Client: I have a nanobody designed against a WYL domain-containing protein from Pseudomonadota.

The target is: MNARRKIRLAYQDGSGSTSQRVVRPLGCFFWGQVWTLAAWCELRNDFRSFRIDRISSVNVLDAPIKNEPDKSLAQFLRKAGAPHL

The starting binder is: QVQLQESGGGTVQPGGSLKLSCSAAPEFRLSNFNVGWFRQAPGQEREFVAGILSVSGRTYYADSVKGRFTISRDNAMNAVYLQMNSVKAEDTAVYYCAATDDPPFFRLAEHYDYWGQGTQVTVSS

Co-folded model of the target and the binder:
Amino acid sequence: MNARRKIRLAYQDGSGSTSQRVVRPLGCFFWGQVWTLAAWCELRNDFRSFRIDRISSVNVLDAPIKNEPDKSLAQFLRKAGAPHL
Amino acid sequence: QVQLQESGGGTVQPGGSLKLSCSAAPEFRLSNFNVGWFRQAPGQEREFVAGILSVSGRTYYADSVKGRFTISRDNAMNAVYLQMNSVKAEDTAVYYCAATDDPPFFRLAEHYDYWGQGTQVTVSS
């Protein structure tokens, strides 16, 4: 029995700026040559994608993910502009 | 914090052409980002115009500019361009260049972390 858990990412963006992000992981997507992690990002209070090749560490937190429909993969895809029809 | 800088704005007649440039300091590599052009006319929300993805180089356009505008990137010059052809009065706006690490949301201004100051484009009859 595996409960979904929040994770903490160490992330370095394209400028070299580093940050720690607590996120709800939603899924992985391929963009031609790179993979991104789709997530709800607590720092932004919004959805975010993170390039997996720019994640330097991942720590699984002892914080279960509650069922929150507004923070779901379906909602991520709707906001990203992927066809929902 | 490094800022993006737009240039090339000005006045152009309907049907004319104009080329906008977006550049950054050498240490801020635009090739590491998805880069977008947005525009804002007085009293309106900032709207997406065109974008180019960092890795694939794939380009995207708002329906209102497809076939008329072309976004391109020159990594040697550390610059992104917006070629504006067949301009119309409704293209009058301040044009902003912006950069994001977040490819799915490249059409949404709130997902861009780095912004230029804007350059005015005026299409006058």
């Amino acid at each position: 029995m595996n409960a979904r858990r929040k994770i903490r990412l160490a992330y370095q963006d394209g400028s070299g700026s580093t940050s720690q992000r607590v996120v709800r992981p939603l899924g992985c997507f391929f963009w031609g040559q790179v993979w991104t992690l789709a997530a709800w990002c607590e720092l932004r209070n919004d959805f975010r994608s993170f390039r997996i090749d720019r994640i330097s560490s991942v720590n699984v937190l002892d914080a279960p993910i509650k069922n929150e429909p507004d923070k779901s993969l379906a909602q991520f895809l709707r906001k990203a502009g992927a066809p929902h029809l | 914090q490094v800022q993006l800088q737009e240039s090339g704005g000005g006045t152009v007649q309907p049907g004319g052409s104009l080329k906008l440039s977006c550049s950054a300091a050498p240490e801020f590599r635009l090739s590491n980002f998805n880069v977008g052009w947005f525009r804002q006319a007085p009293g309106q929300e900032r709207e997406f115009v065109a974008g180019i993805l960092s890795v694939s180089g794939r380009t995207y356009y708002a329906d209102s500019v497809k076939g008329r505008f072309t976004i391109s990137r020159d990594n040697a010059m550390n610059a992104v361009y917006l070629q504006m052809n067949s301009v119309k009065a409704e293209d009058t706006a301040v044009y902003y260049c912006a950069a994001t690490d977040d490819p799915p949301f490249f059409r949404l201004a709130e997902h861009y972390d780095y912004w230029g100051q804007g350059t005015q484009v005026t299409v006058s009859s």

How does it sit?

Consultant: Every structure and binding change here is computed, not measured. Numbering is sequential along each chain, with no antibody scheme.

The binder's CDR3 supplies most of the interface. Its D101 and D102 pair with target R48, P103 and P104 rest on target W31, and F105 lies among target F47, F76, K79 and A80. CDR1 covers the target's G14 and S15 loop, while CDR2 meets its W31, Q33 and V34. Each mutant edits the best binder so far, the template.

Client: Binder N32 hydrogen-bonds to target G14 and R54. Does N32D favour binding or disfavour it?

Consultant: Disfavours it, by prediction. Aspartate keeps the backbone bond to R54 but loses G14, perhaps because it lacks asparagine's hydrogen-bond donor.

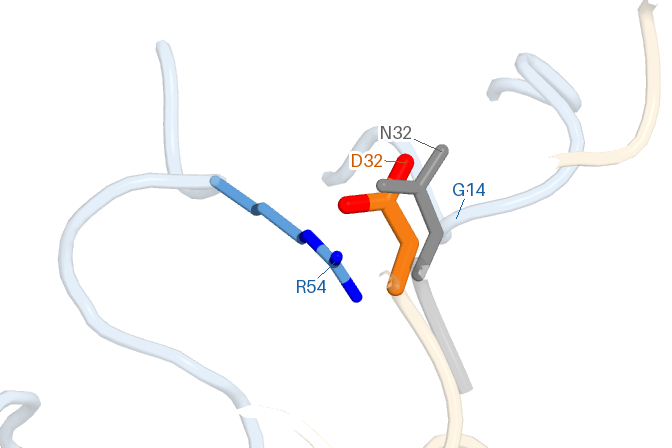
N32D beside target G14 and R54, with the old side chain gray, the new one orange and target residues blue. Here and below, any dashes link polar atoms that lie close in one sampled model; the discussion ignores those that don't recur across predictions.

Client: Binder H111 hydrogen-bonds to target D46 and K79. Suppose H111Y were introduced. What would happen?

Consultant: Predicted binding would weaken. Tyrosine keeps both bonds, but binder F28, D101 and Y114 lose contacts with target S15, Y11 and D13 respectively, so the cost may arise elsewhere.

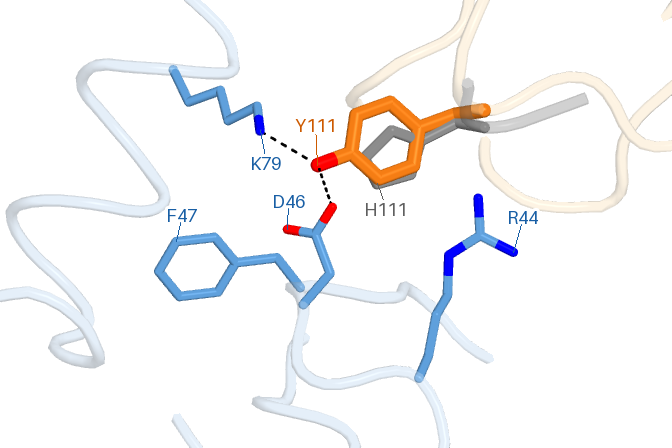
H111Y with target R44, D46, F47 and K79.

Client: Summarise the consequence of N32E+V55M+D101Y. Binder N32 meets target G14, V55 touches target Q33 and V34, and D101 forms salt bridges with target R48 and R54.

Consultant: Greatly reduced predicted binding. No reliable arrangement of the complex emerges, so contacts cannot explain it, though losing D101's charge is a suspect.

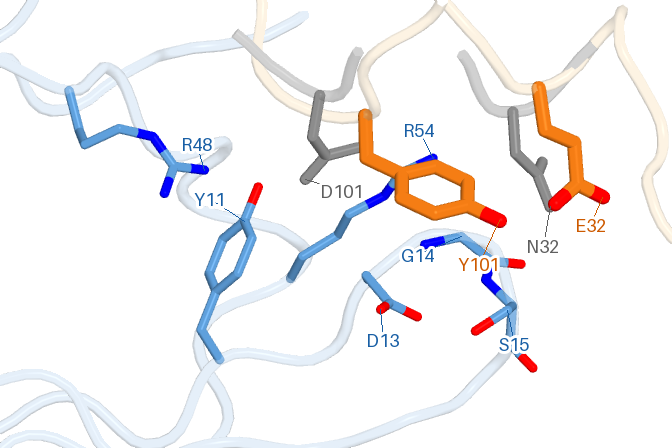
D101Y and N32E with target Y11, D13, G14, S15, R48 and R54.

Client: Binder F33 covers target G14 and S15, P104 touches target W31, S49 and F76, and H111 bonds to target D46 and K79. Does F33W+P104A+H111Y favour binding?

Consultant: It is predicted to, and becomes the template. Tryptophan covers the same loop, alanine keeps W31 and F76, and tyrosine bonds to D46 and the backbone of target F47. No edit can take individual credit, especially as H111Y alone does harm.

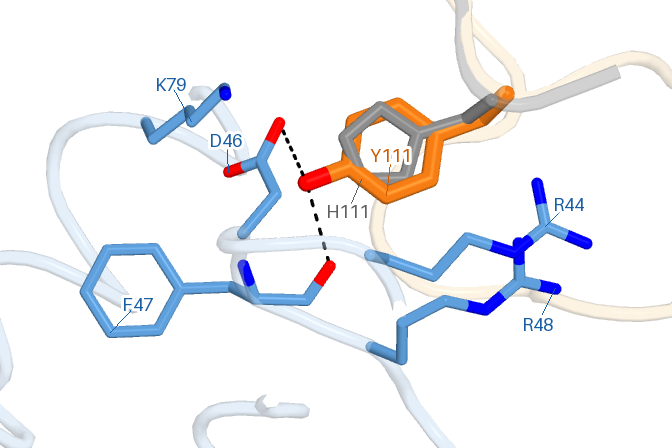
H111Y with target R44, D46, F47, R48 and K79.

Client: Suppose N32D were introduced into this template, where N32 still bonds to target G14 and R54.

Consultant: Probably little change in modelled binding. G14 is lost again, so that contact's value seems to depend on the surrounding sequence. The template keeps N32.

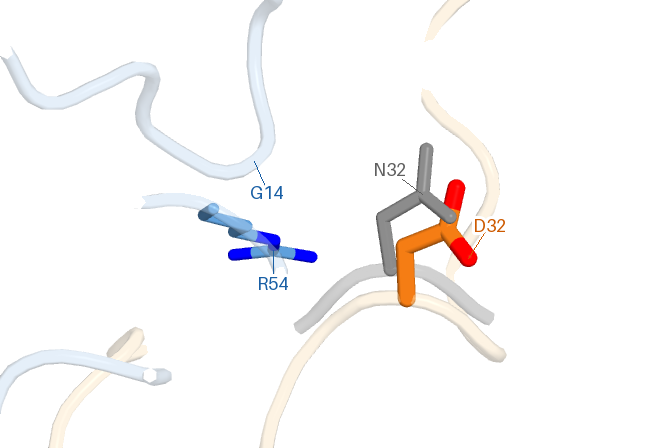
N32D beside target G14 and R54.

Client: Summarise F105V+L108A+Y111Q. All three original residues touch target K79, with F105 also against target F47, F76 and A80, and Y111 bonded to target D46 and F47.

Consultant: Sharply reduced binding is expected, and the binder has no dependable placement. Shrinking these side chains together plausibly removes too much packing surface.

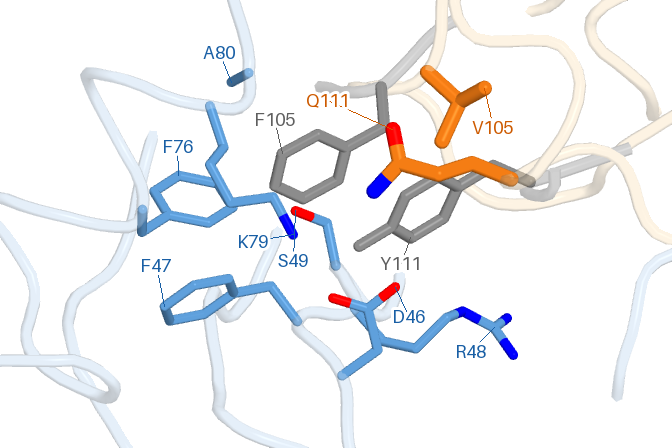
Y111Q and F105V with target D46, F47, F76, K79 and A80.

Client: Does F105A alone, at the ring lying against target F47 and F76, favour binding or disfavour it?

Consultant: Strongly disfavours it in the prediction. Alanine holds no stable contact, and binder Y111 also loses target F47. The phenyl ring probably anchors the loop in a hydrophobic patch that a methyl group cannot fill.

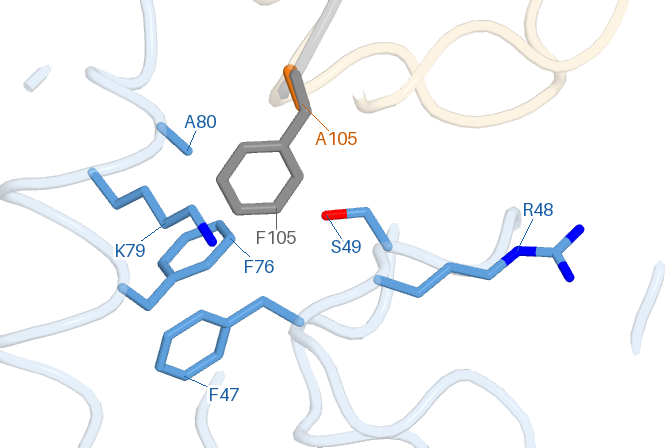
F105A with target F47, F76, K79 and A80.

Client: Binder R107 only grazes target A80. What would happen with R107L?

Consultant: Predicted binding would hardly move. Leucine just brushes target H84, which suggests a peripheral position. The template stays.

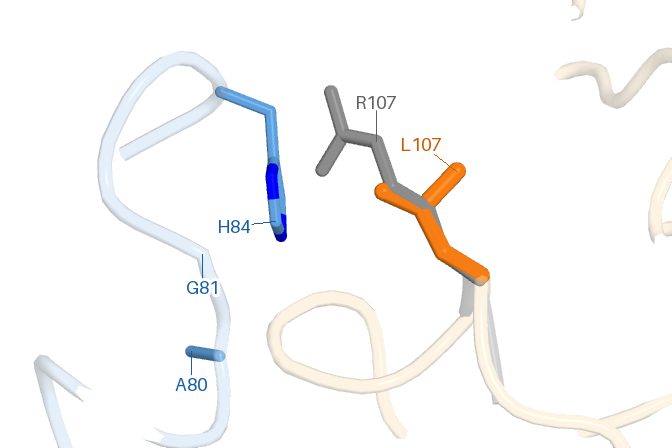
R107L near target A80, G81 and H84.

Client: Summarise W33S+V55H+D101Q. Binder W33 covers target G14 and S15, V55 touches target Q33 and V34, and D101 pairs with target R48.

Consultant: Much weaker computed binding. Serine lets go of the loop, histidine keeps only V34, and glutamine trades the salt bridge for a hydrogen bond to target R54. Any of these losses could contribute.

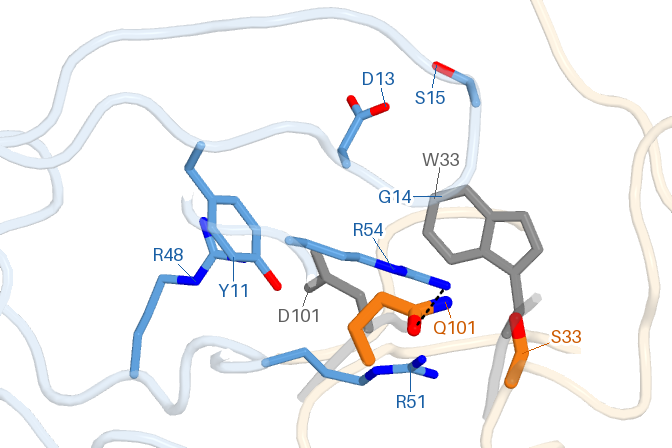
D101Q and W33S with target G14, S15, R48 and R54.

Client: Does D101Y by itself, at that salt bridge to target R48, favour binding?

Consultant: It is predicted to disfavour it heavily. Tyrosine lies against target Y11 and R48 and hydrogen-bonds to the latter, but neutral contacts apparently cannot replace a compact negative charge beside arginine.

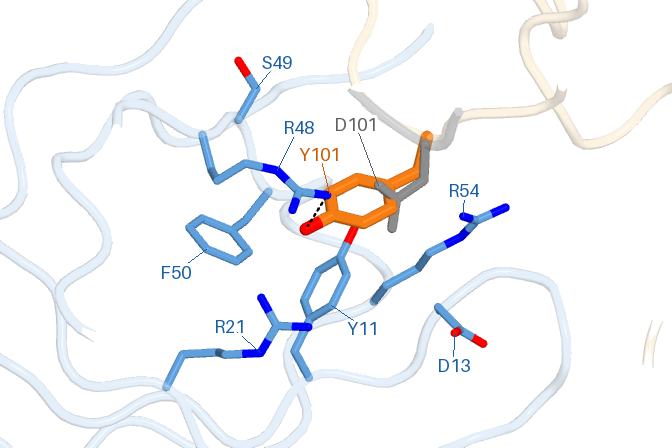
D101Y with target Y11, D13, R48 and R54.

Client: Binder P103 touches target W31 and T36, E110 skims target K79, and Y111 bonds to target D46 and F47. Suppose P103V+E110Y+Y111H were introduced.

Consultant: Expected binding would be about the same, so the template stays. Binder V103 and A104 gain backbone bonds to target S49, Y110 remains marginal, and H111 holds only K79. Gains and losses may cancel.

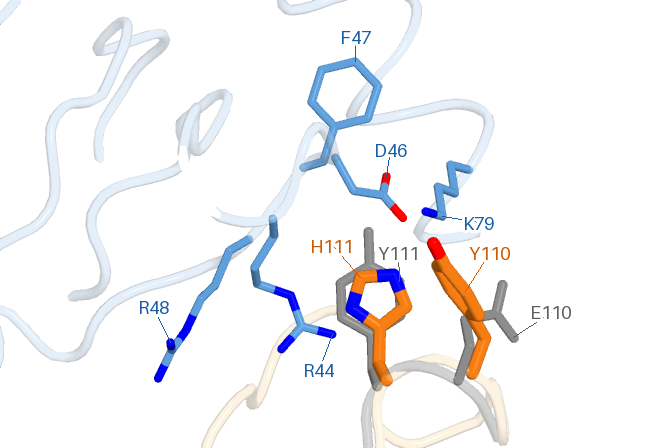
Y111H and E110Y with target R44, D46, F47 and K79.

Client: Summarise N32Q+L108Q+D113Q. Binder N32 bonds to target G14 and R54, L108 leans on target K79, and D113 grazes target R44 and R48.

Consultant: Essentially unaltered predicted binding, with nothing carried forward. Binder Q32 loses G14, Q108 bonds to K79's backbone, Q113 stays marginal, and Y111 shifts from target F47 toward D46. These positions seem to tolerate glutamine, at least together.

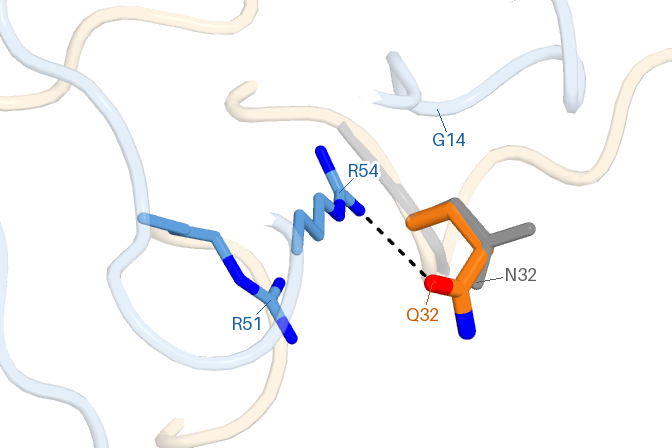
N32Q with target G14, R51 and R54.

Client: Binder D102 hydrogen-bonds to target S49, R58 brushes target W31 and G32, and N32 meets target G14. Does N32D+R58S+D102S favour binding or disfavour it?

Consultant: Greatly disfavours it, as modelled. Binder S102 loses the S49 bonds, S58 has no lasting contact, and D32 loses G14. Since N32D alone is neutral on this template and R58 is peripheral, D102S is the likeliest cause, though it is not isolated.

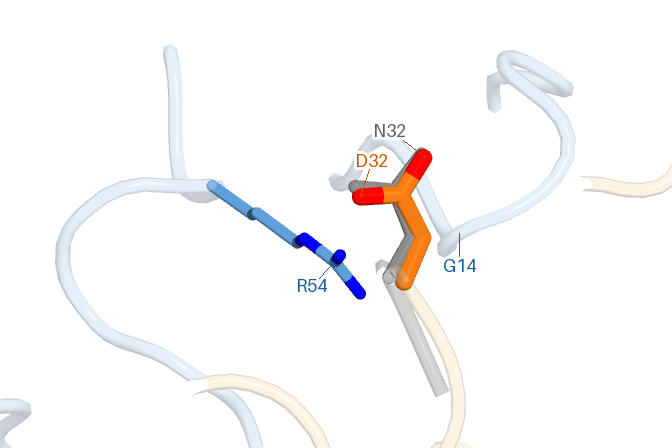
N32D with target G14 and R54.

Client: Suppose W33Y were introduced, where tryptophan covers target G14 and S15.

Consultant: Binding would be expected to weaken. Tyrosine keeps G14 but exchanges packing on S15 for a bond to its backbone. The broader indole may cover this small-residue loop better.

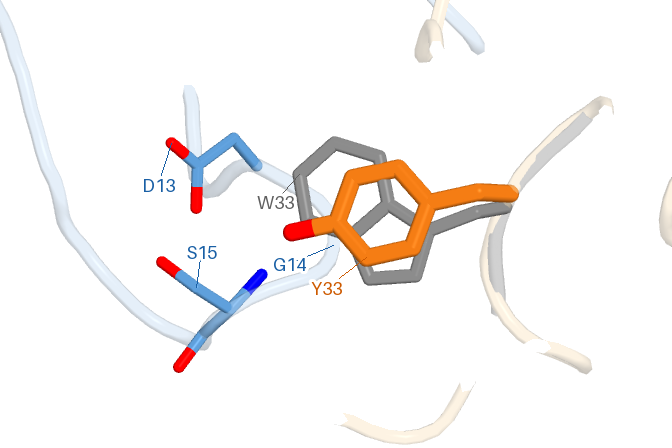
W33Y with target D13, G14 and S15.

Client: Summarise R58L, at the arginine that brushes target W31 and G32.

Consultant: Much the same predicted binding, so R58 stays. Leucine is equally marginal, and new contacts from binder L53 and S56 to target W31 and Q33 bring no evident benefit.

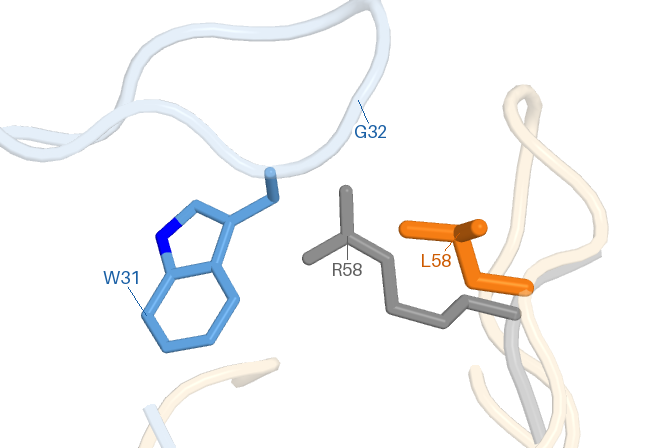
R58L near target W31 and G32.

Client: Binder P103 rests on target W31 and T36. Does P103I favour binding or disfavour it?

Consultant: Favours it in the prediction, and this mutant becomes the template. Isoleucine keeps both contacts and reaches target R51. Binder I103 and A104 gain backbone bonds to target S49, and F105 adds target R48. Replacing proline frees a backbone NH, but valine gives those S49 bonds too in its neutral combination, so isoleucine's extra reach may matter.

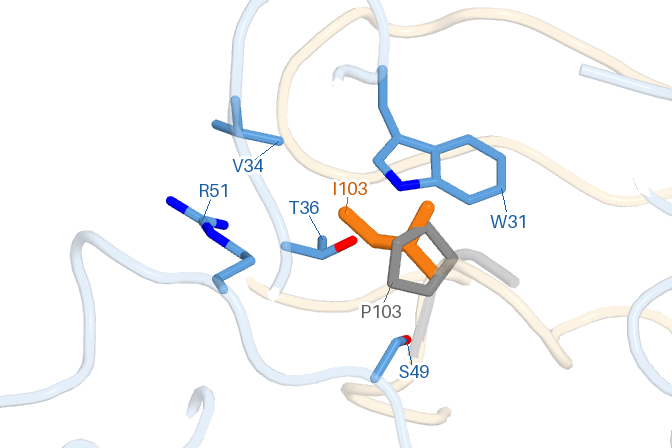
P103I with target W31, V34, T36, S49 and R51.

Client: Binder Y60 skims target H84, F105 fills the patch at target F47 and F76, and Y111 engages target R44, D46, F47 and K79. Suppose Y60F+F105L+Y111E were introduced.

Consultant: Modelled binding would fall steeply. Binder F60 has no stable contact, L105 keeps most of the patch, and D102 loses its salt bridge to target R48. Binder E111 pairs with R44 and K79 but sits close to the negative D46. Repulsion and the loss of aromatic rings are both plausible causes.

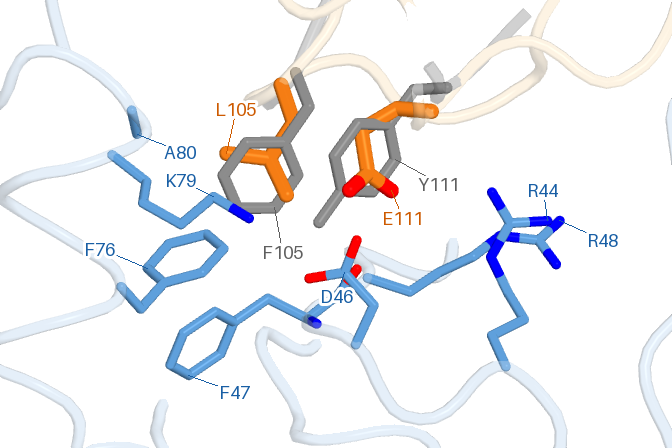
F105L and Y111E with target R44, D46, F47, F76 and K79.

Client: Summarise D113G, at an aspartate that only grazes target R44.

Consultant: No real change in predicted binding, and the template stays. Glycine makes no lasting contact, suggesting that the acid contributes little here.

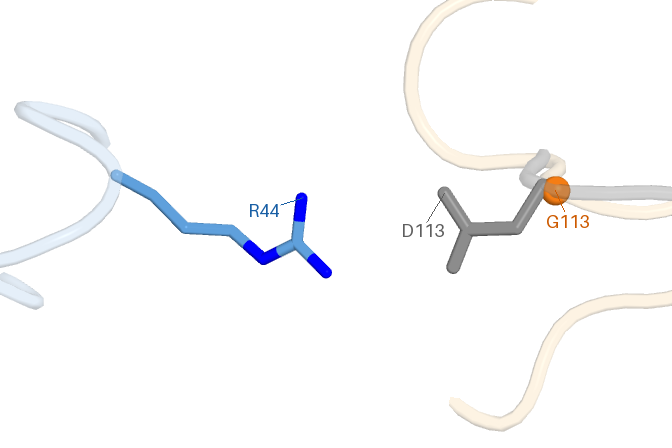
D113G near target R44.

Client: Binder R58 has no settled target contact in this template. Does R58N favour binding or disfavour it?

Consultant: Neither, the prediction suggests. Asparagine also finds no partner, as expected of a position off the main interface.

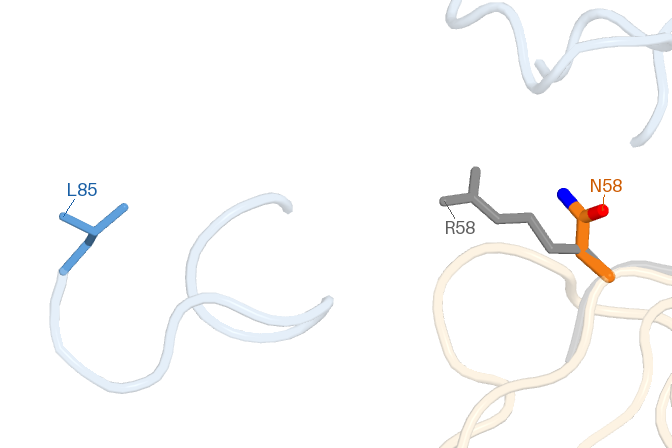
R58N with target L85.

Client: Which design is best overall?

Consultant: The template carrying F33W+P103I+P104A+H111Y. Its predicted binding is far better than the starting design's, with moderate confidence in the modelled interface.

Its sequence is: QVQLQESGGGTVQPGGSLKLSCSAAPEFRLSNWNVGWFRQAPGQEREFVAGILSVSGRTYYADSVKGRFTISRDNAMNAVYLQMNSVKAEDTAVYYCAATDDIAFFRLAEYYDYWGQGTQVTVSS

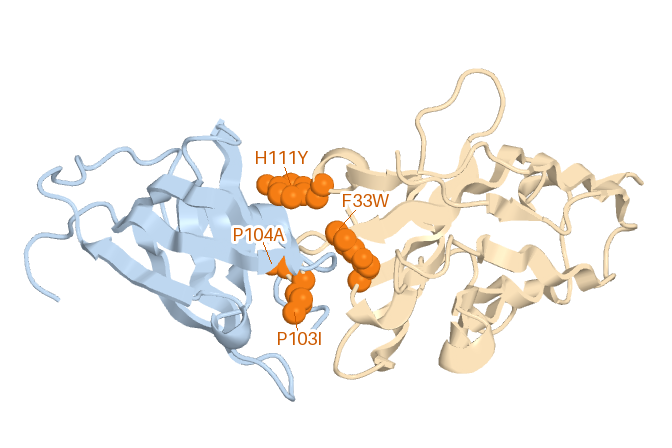
The final complex, with the target pale blue, the binder pale orange and side chains that differ from the start as orange spheres.

Client: What does this target want from a binder?

Consultant: The predictions favour a CDR3 that sets acids beside hydrophobic residues. Binder D101 and D102 supply negative charge to target R48, with D102 also bonding to target S49. Isoleucine at binder 103 packs against target W31, T36 and R51, while its backbone and that of A104 bond to S49. Binder F105 supplies a large ring against target F47 and F76.

Around that core, they favour tryptophan over tyrosine at binder 33, covering target G14 and S15. Binder Y111 fits between target D46, F47 and K79, although it appears in an improvement only alongside other edits. Binder positions 58, 107 and 113 tolerate the single edits tried, without gain.

The predictions argue against removing the charge at binder 101 or cutting 105 down to a small side chain. Less certainly, because the evidence comes from combined edits, they also argue against giving up binder D102 or placing an acid at 111, next to target D46.